The target was 2-amino-4-hydroxy-6-hydroxymethyldihydropteridine pyrophosphokinase from Helicobacteraceae.

Target sequence: MIIAPLGENRALCYDKFFPSPFRPSSKRYEVVIGVGGNLGEVPRSLQGLFRALQKAKRVDIISTSPLYYNPAFGYTEQAPFYNATMRLGWSGGYGEFFAYTSYLERRFGRPRKRAFKNAPRSLDIDILFFDGMKIKTPSLTIPHPCWAERDFVLIPLMLDS

Starting design, a 90-residue minibinder: DEIEIILKKMAKIARLYFKFMRDGDASRKQIKKLLKKFEKALKYLKKEIKKVKDKPIKRFLKKLEKILKKHYKKLKKLLEERERRRRRRR

Predicted complex (target, then binder):
């Protein structure tokens, strides 16, 4: 992993899969996810996630951002986060995708009940965009309600070629 | 810190850019204003690239410049397309 330090507790990190080169997709929907965590070996978990998506028949990986190493928001005693974005082709609906990302969070994260808001996380997957759709259900809001307020989303998103 | 300033400027541009490209409802005036923000950021970034001595940071700033130029070009193309359609309607 190549590291480009950017100042206190910020860096760009480059590995085999983050960033990935652009590949076109013919799947029906283009979806964008934000991924990240600050507990355990997050870059290794993200590599595992990439390999799982690579094998999934309903998924094409279009591109990924570099890893953005950044300070934890709100709870300063936590380890810094690794964050990235992934652009995917998806053949199913948004409900199926939500179920699939929930499964991936359990598989590649260390699901633990959090004691408080912004507590340490093993791996989170946020659906930022699902094509051009606007979706609001009790369990799912797309575009993600905070995508435009978070530099750890915006910076990787811009860096995704 | 200069890098944090650059990252914050980049995030503000990204917010507007991705909103405009997704929603398609930005006015010609809003697009022109964002193009000026890109131009100012690119000028600032070019100065910082010359000043920075740390090689990894310099590589990052050069990559960022390339990426911003790419998005700027896409946004400029969008404005040119809208101006062309406006002239055809008379």
């Amino acid at each position: 992993m190549i590291i480009a330090p950017l100042g206190e507790n910020r860096a760009l990190c480059y590995d085999k899969f983050f960033p990935s080169p652009f590949r076109p997709s013919s799947k029906r929907y283009e979806v964008v996810i934000g991924v990240g965590g600050n507990l355990g070996e997050v870059p290794r978990s993200l590599q595992g996630l990439f390999r799982a998506l690579q094998k999934a028949k309903r998924v094409d990986i279009i591109s990924t951002s570099p890893l953005y190493y950044n300070p934890a928001f709100g709870y300063t005693e936590q380890a810094p986060f690794y964050n990235a974005t992934m652009r995917l082709g998806w053949s199913g609906g948004y409900g199926e995708f939500f179920a699939y990302t929930s499964y991936l969070e359990r598989r590649f994260g260390r699901p633990r009940k959090r004691a408080f808001k912004n507590a340490p996380r093993s791996l989170d997957i946020d659906i930022l965009f699902f094509d051009g759709m606007k979706i609001k259900t009790p369990s799912l809001t797309i575009p993600h309600p905070c995508w435009a307020e978070r530099d750890f989303v915006l910076i990787p998103l811009m860096l995704d070629s | 810190d200069e890098i944090e300033i650059i990252l914050k400027k980049m995030a503000k541009i990204a917010r507007l850019y991705f909103k405009f490209m997704r929603d398609g409802d930005a006015s010609r005036k809003q697009i022109k204003k964002l193009l000026k923000k890109f131009e100012k950021a690119l000028k600032y970034l070019k100065k910082e690239i010359k000043k920075v001595k740390d090689k990894p940071i310099k590589r990052f700033l050069k990559k960022l410049e390339k990426i911003l130029k790419k998005h700027y070009k896409k946004l400029k193309k969008l404005l040119e397309e809208r101006e062309r359609r406006r002239r055809r309607r008379r």

All structures and outcomes below were computed, and none was measured by experiment.

## Variant 1: positions 57 and 70

According to the prediction, changing isoleucine 57 to tyrosine and lysine 70 to leucine gave weaker binding than the starting design. Both positions lay in the binder's third helix. Tyr57 lost isoleucine's faint contact with target Pro5, while Leu70, like lysine, only grazed target Ser161. Neither larger nor greasier side chains added packing here, and binder Ala11 lost contact with target Leu154. The start remained the working design.

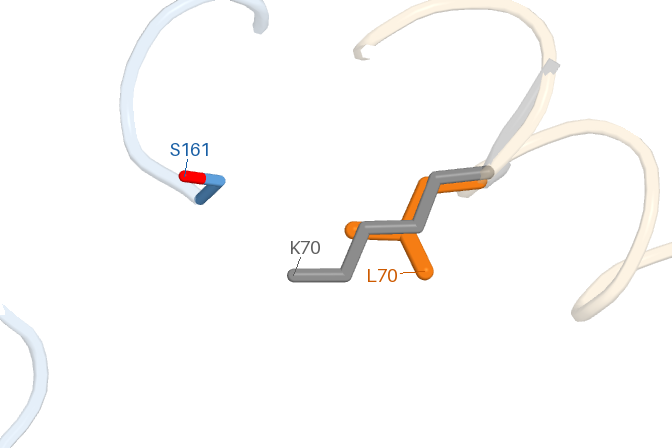
Lysine 70 to leucine beside target Ser161, with the old side chain gray, the new one orange and the target blue. Each close-up shows one of several predicted models, with close polar atoms joined by dashes; the discussion ignores those that don't recur across predictions.

## Variant 2: positions 11, 57 and 70

As for alanine 11 to arginine, isoleucine 57 to arginine and lysine 70 to tyrosine, predicted binding suffered greatly. Arg11, in the binder's first helix, still met target Leu154 and added a salt bridge to target Asp151. Tyr70 rested against target Ser161, and Arg57 found no lasting partner. However, binder Met10 and Arg15 lost hydrophobic contacts, suggesting that the long arginine disturbed the fit of its helix.

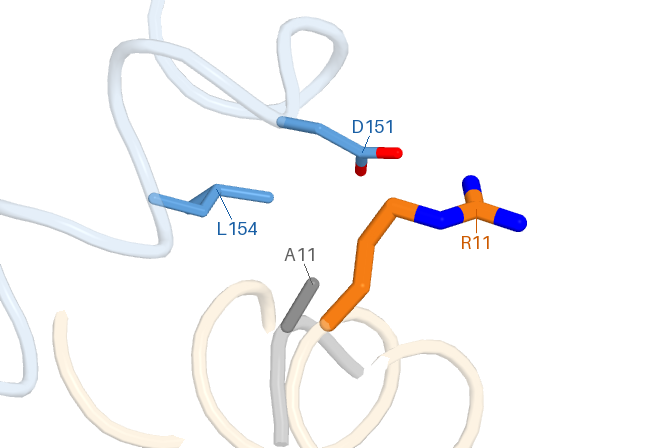
Alanine 11 to arginine, with target Asp151 and Leu154.

## Variant 3: positions 3, 18 and 71

Given isoleucine 3 to tryptophan, phenylalanine 18 to methionine and histidine 71 to tryptophan, the model expected greatly diminished binding. Met18 kept phenylalanine's target partners, Trp147, Leu157 and Met158, and Trp71 reached target Ser161 as well as Met158. Trp3, though, only brushed target Leu6, where isoleucine had packed, and binder Leu7 and Met10 came away from target Ile155. The bulky rings may have unseated the first helix.

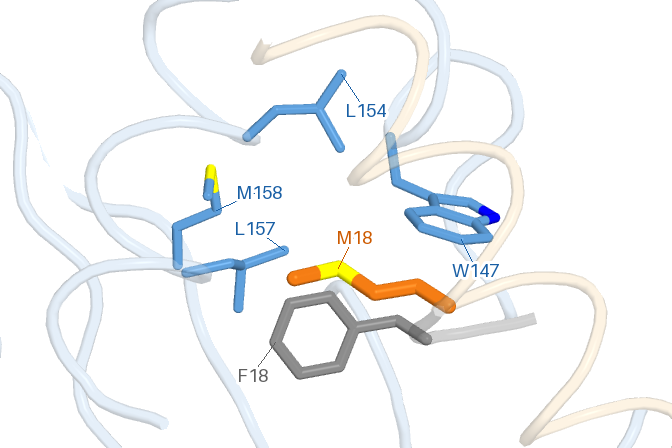
Phenylalanine 18 to methionine among target Trp147, Leu154, Leu157 and Met158.

## Variant 4: positions 1 and 16

Taken together, aspartate 1 to serine and leucine 16 to aspartate appeared to favor binding in the model. Ser1, at the binder's tip, made a glancing contact with target Glu8 that aspartate had lacked. Position 16, in the first helix, had no stable target contact before or after. Removing a negative charge near Glu8 may have helped, but the contacts explained little. This became the working design.

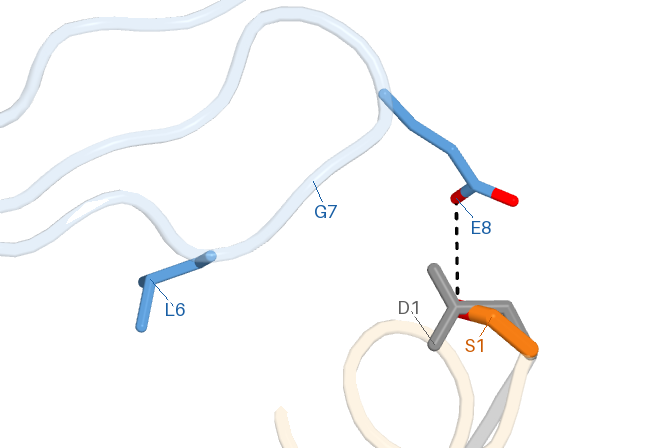
Aspartate 1 to serine near target Leu6, Gly7 and Glu8.

## Variant 5: positions 18 and 56

With phenylalanine 18 to glutamine and proline 56 to tyrosine, predicted binding came out far weaker than for the working design. Phenylalanine had covered a hydrophobic patch of target Trp147, Leu157 and Met158, whereas polar glutamine merely skimmed target Arg87 and Trp147. Neither proline nor tyrosine at position 56, in the third helix, held a contact here, so the lost phenyl ring was the likelier cause.

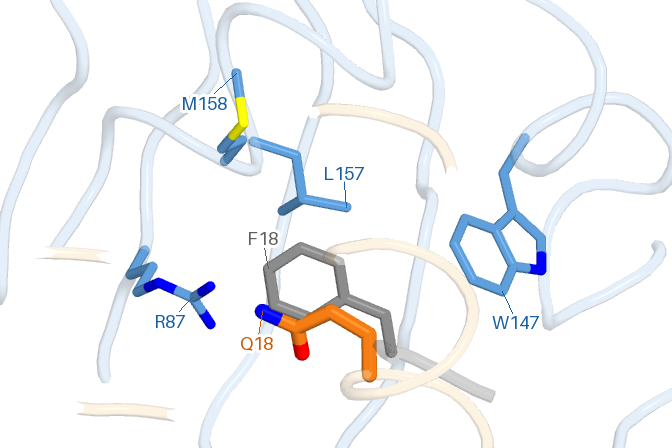
Phenylalanine 18 to glutamine, with target Arg87, Trp147, Leu157 and Met158.

## Variant 6: positions 24, 56 and 74

According to the prediction, the variant combining glycine 24 to proline, proline 56 to tyrosine and lysine 74 to arginine bound better than the working design. This time Tyr56 lay against target Ala4 and Pro5, small nonpolar residues suited to an aromatic ring. Binder Pro24 and Arg74 made no lasting target contact, although proline may have stiffened its loop. Elsewhere, binder Arg15 gained a hydrogen bond to the backbone of target Ala148, while binder Met10 lost its packing. The credit could not be divided, and all three substitutions entered the working design.

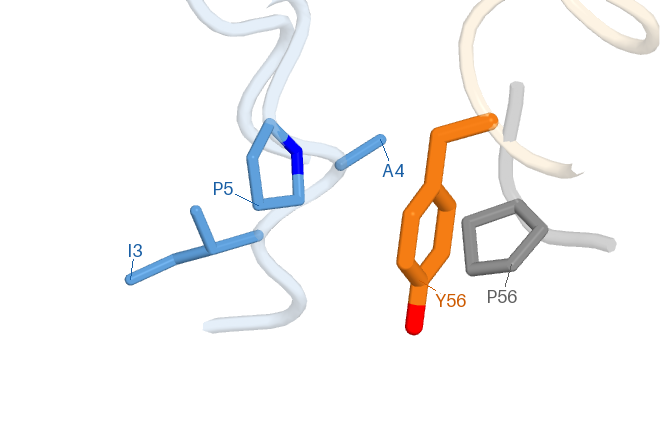
Proline 56 to tyrosine beside target Ile3, Ala4 and Pro5.

## Variant 7: positions 2 and 22

In the case of glutamate 2 to aspartate and arginine 22 to glutamine, predicted binding was essentially unaffected. Gln22, in the first helix, stayed against target Phe129 but lost arginine's hydrogen bond to the backbone of target Asp131. Asp2 sat near the like-charged target Glu8. Gains elsewhere, including a salt bridge from binder Glu4 to target Arg10, may have compensated. Neither substitution was kept.

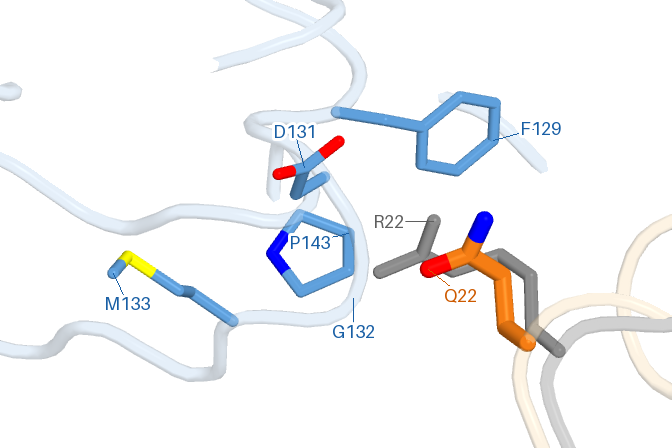
Arginine 22 to glutamine, with target Phe129, Asp131 and Pro143.

## Variant 8: positions 56 and 84

Given tyrosine 56 to glutamate and arginine 84 to lysine, the model expected diminished binding. Glu56 gave up tyrosine's packing against target Ala4 and Pro5, and binder Lys63 parted from target Leu159. Since binder position 84 engaged the target in neither form, the loss probably came from offering a carboxylate to a nonpolar surface.

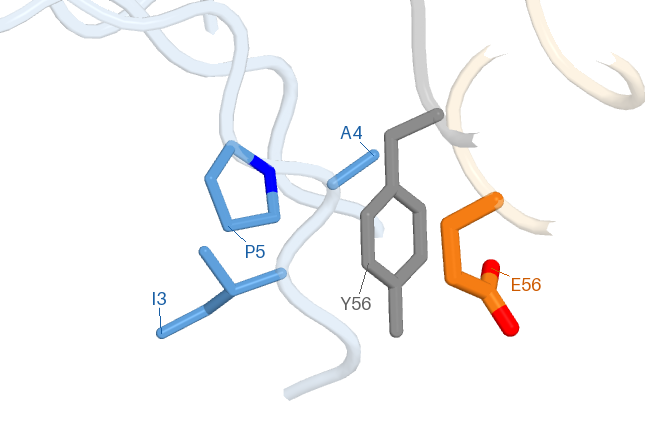
Tyrosine 56 to glutamate beside target Ile3, Ala4 and Pro5.

## Variant 9: positions 8, 11 and 15

Taken as a set, lysine 8 to tyrosine, alanine 11 to histidine and arginine 15 to tyrosine appeared to strongly disfavor binding in the model. Previously, Lys8 had grazed target Asp151, Ala11 had nestled against target Asp151 and Leu154, and Arg15 had held target Ala148 and Leu154. The variant could not be placed reliably, leaving its contacts unknown. Three rings along one helical face plausibly crowded this close approach.

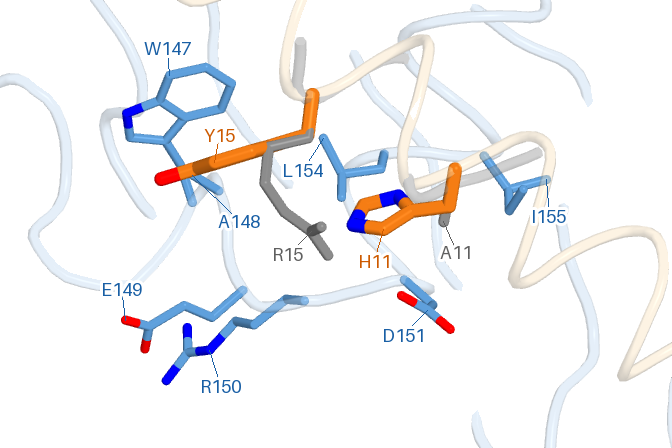
Alanine 11 to histidine and arginine 15 to tyrosine, overlaid on the earlier design's pose, with target Ala148, Asp151 and Leu154.

## Variant 10: positions 2 and 11

With glutamate 2 to arginine and alanine 11 to lysine, computed binding came out far weaker than for the working design. Arg2 lost a faint contact with target Glu8. Lys11 kept target Leu154 and formed a salt bridge with target Asp151, but binder Ile3 and Arg15 lost packing. As with arginine earlier, the charge pair seemed not to repay the cost of a long side chain at position 11.

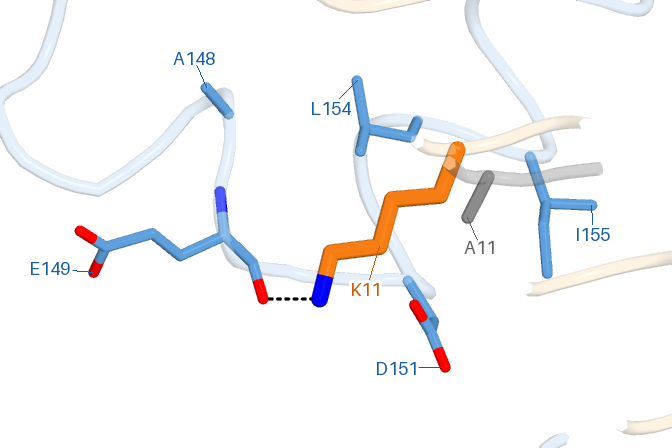
Alanine 11 to lysine, with target Asp151, Leu154 and Ile155.

## Variant 11: positions 2, 18 and 19

According to the prediction, the variant carrying glutamate 2 to serine, phenylalanine 18 to glutamine and lysine 19 to arginine bound far worse than the working design. Ser2 no longer brushed target Glu8, and Arg19 leaned on target Trp147 as lysine had. Gln18 retained target Trp147 and Leu157 but lost Met158 and Ser161. Binder Arg15 and Arg22 also lost their hydrogen bonds to the target backbone, suggesting that phenylalanine had helped seat its neighbors.

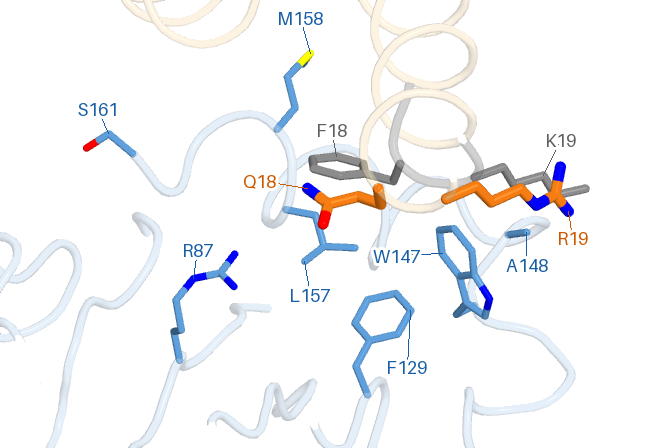
Phenylalanine 18 to glutamine and lysine 19 to arginine, with target Trp147, Leu157, Met158 and Ser161.

## Variant 12: positions 3, 15 and 22

As for isoleucine 3 to methionine, arginine 15 to tyrosine and arginine 22 to glutamate, modelled binding suffered badly. Met3 only skimmed isoleucine's target partners, Leu6 and Glu8. Tyr15 traded target Leu154 for Trp147, and Glu22 moved from target Phe129 to Pro143. Both arginines' hydrogen bonds to the target backbone disappeared. Because variant 7 had tolerated losing the one from Arg22, that loss alone seemed an insufficient explanation.

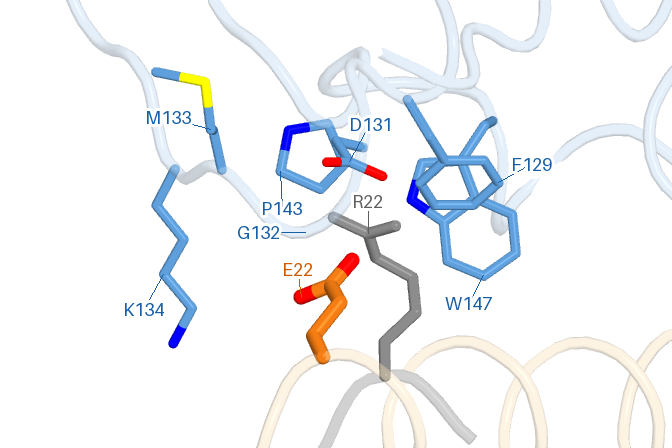
Arginine 22 to glutamate, with target Phe129, Asp131 and Pro143.

## Variant 13: positions 14 and 71

Given alanine 14 to methionine and histidine 71 to leucine, the model expected sharply diminished binding. Ala14 had sat against target Met158, and His71 had hydrogen-bonded to target Ser161. No trustworthy arrangement of the new complex emerged. Methionine may have been too large for alanine's space, and a leucine side chain could not form histidine's hydrogen bond.

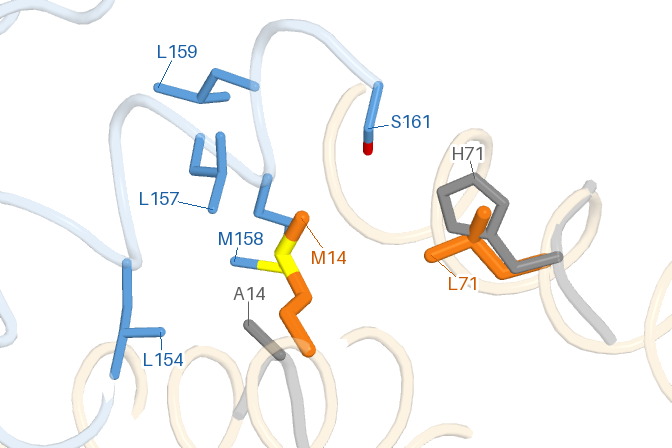
Alanine 14 to methionine and histidine 71 to leucine, overlaid on the earlier design's pose, with target Leu154, Met158 and Ser161.

## Variant 14: positions 2 and 56

Taken as a pair, glutamate 2 to histidine and tyrosine 56 to glutamate appeared to strongly disfavor predicted binding. His2 lost the light touch on target Glu8, and Glu56 again failed to engage target Ala4 and Pro5. Binder Ile3, Ala11 and Phe18 also shed some packing, which may explain the larger drop than in variant 8, although binder Ala14 and His71 gained contacts.

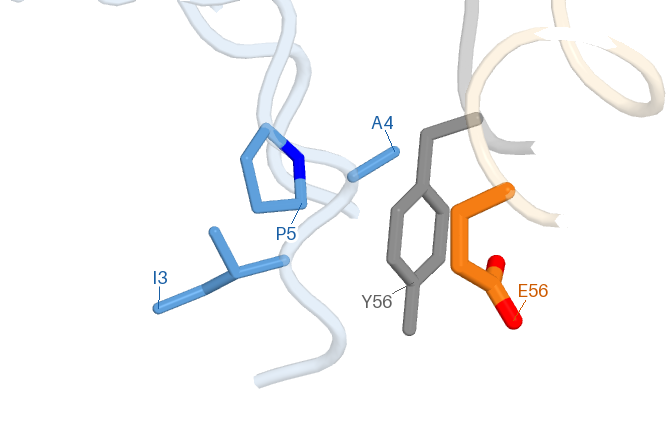
Tyrosine 56 to glutamate, with target Ile3, Ala4 and Pro5.

## Variant 15: positions 18 and 19

With phenylalanine 18 to methionine and lysine 19 to leucine, predicted binding came out far weaker than for the working design. Leu19 preserved the contact with target Trp147. Met18 reached target Trp147 and Leu157 but no longer Met158 or Ser161, and binder Arg15 and Arg22 again lost their hydrogen bonds. Hydrophobicity alone apparently could not replace a broad, rigid ring.

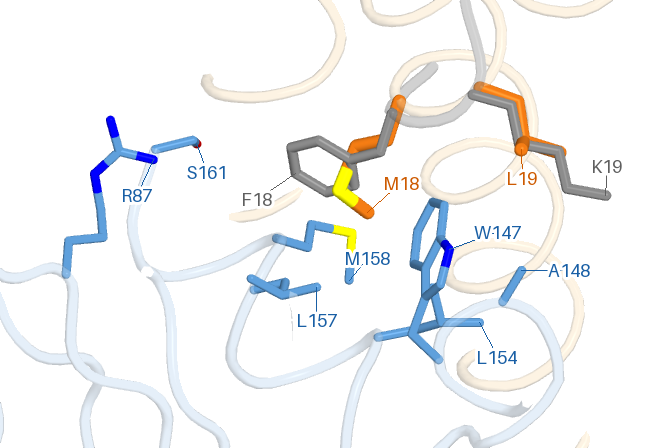
Phenylalanine 18 to methionine and lysine 19 to leucine, with target Trp147, Leu157, Met158 and Ser161.

## What the predictions favored

The best design was variant 6, predicted to bind far better than the start, with a confidently modelled interface. It carried aspartate 1 to serine, leucine 16 to aspartate, glycine 24 to proline, proline 56 to tyrosine and lysine 74 to arginine.

Final sequence: SEIEIILKKMAKIARDYFKFMRDPDASRKQIKKLLKKFEKALKYLKKEIKKVKDKYIKRFLKKLEKILKKHYKRLKKLLEERERRRRRRR

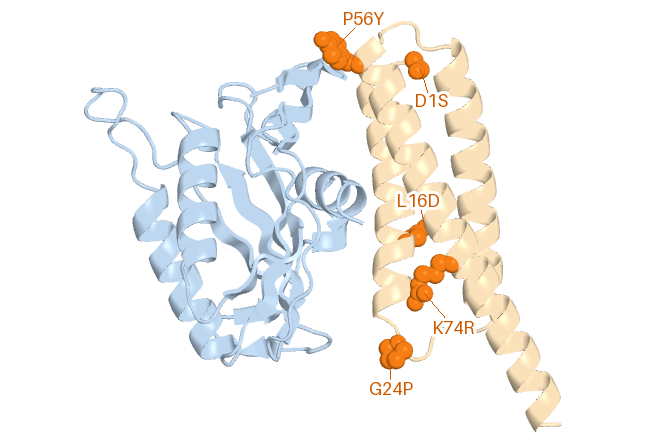
The final complex, with the target pale blue, the binder pale orange and side chains that differ from the start as orange spheres.

Because substitutions always came in groups, preferences at single positions remained inferences. On the binder's first helix, the predictions favored phenylalanine at 18 against target Trp147, Leu157 and Met158, and small alanines at 11 and 14 against the target helix. They also favored Ile3 on target Leu6 and Arg15 bonding to the backbone of target Ala148, while binder position 22 tolerated glutamine.

On the third helix, they favored tyrosine at 56 over target Ala4 and Pro5, and a hydrogen-bonding histidine at 71 beside target Ser161. Binder Phe60, Leu64 and Ile67, never varied, supplied hydrophobic cover for target Leu6, Leu12, Met158 and Leu159.

The choices to avoid were bulk at binder positions 11 and 14, even when it brought a salt bridge, polar or flexible replacements for the ring at 18, and glutamate at 56.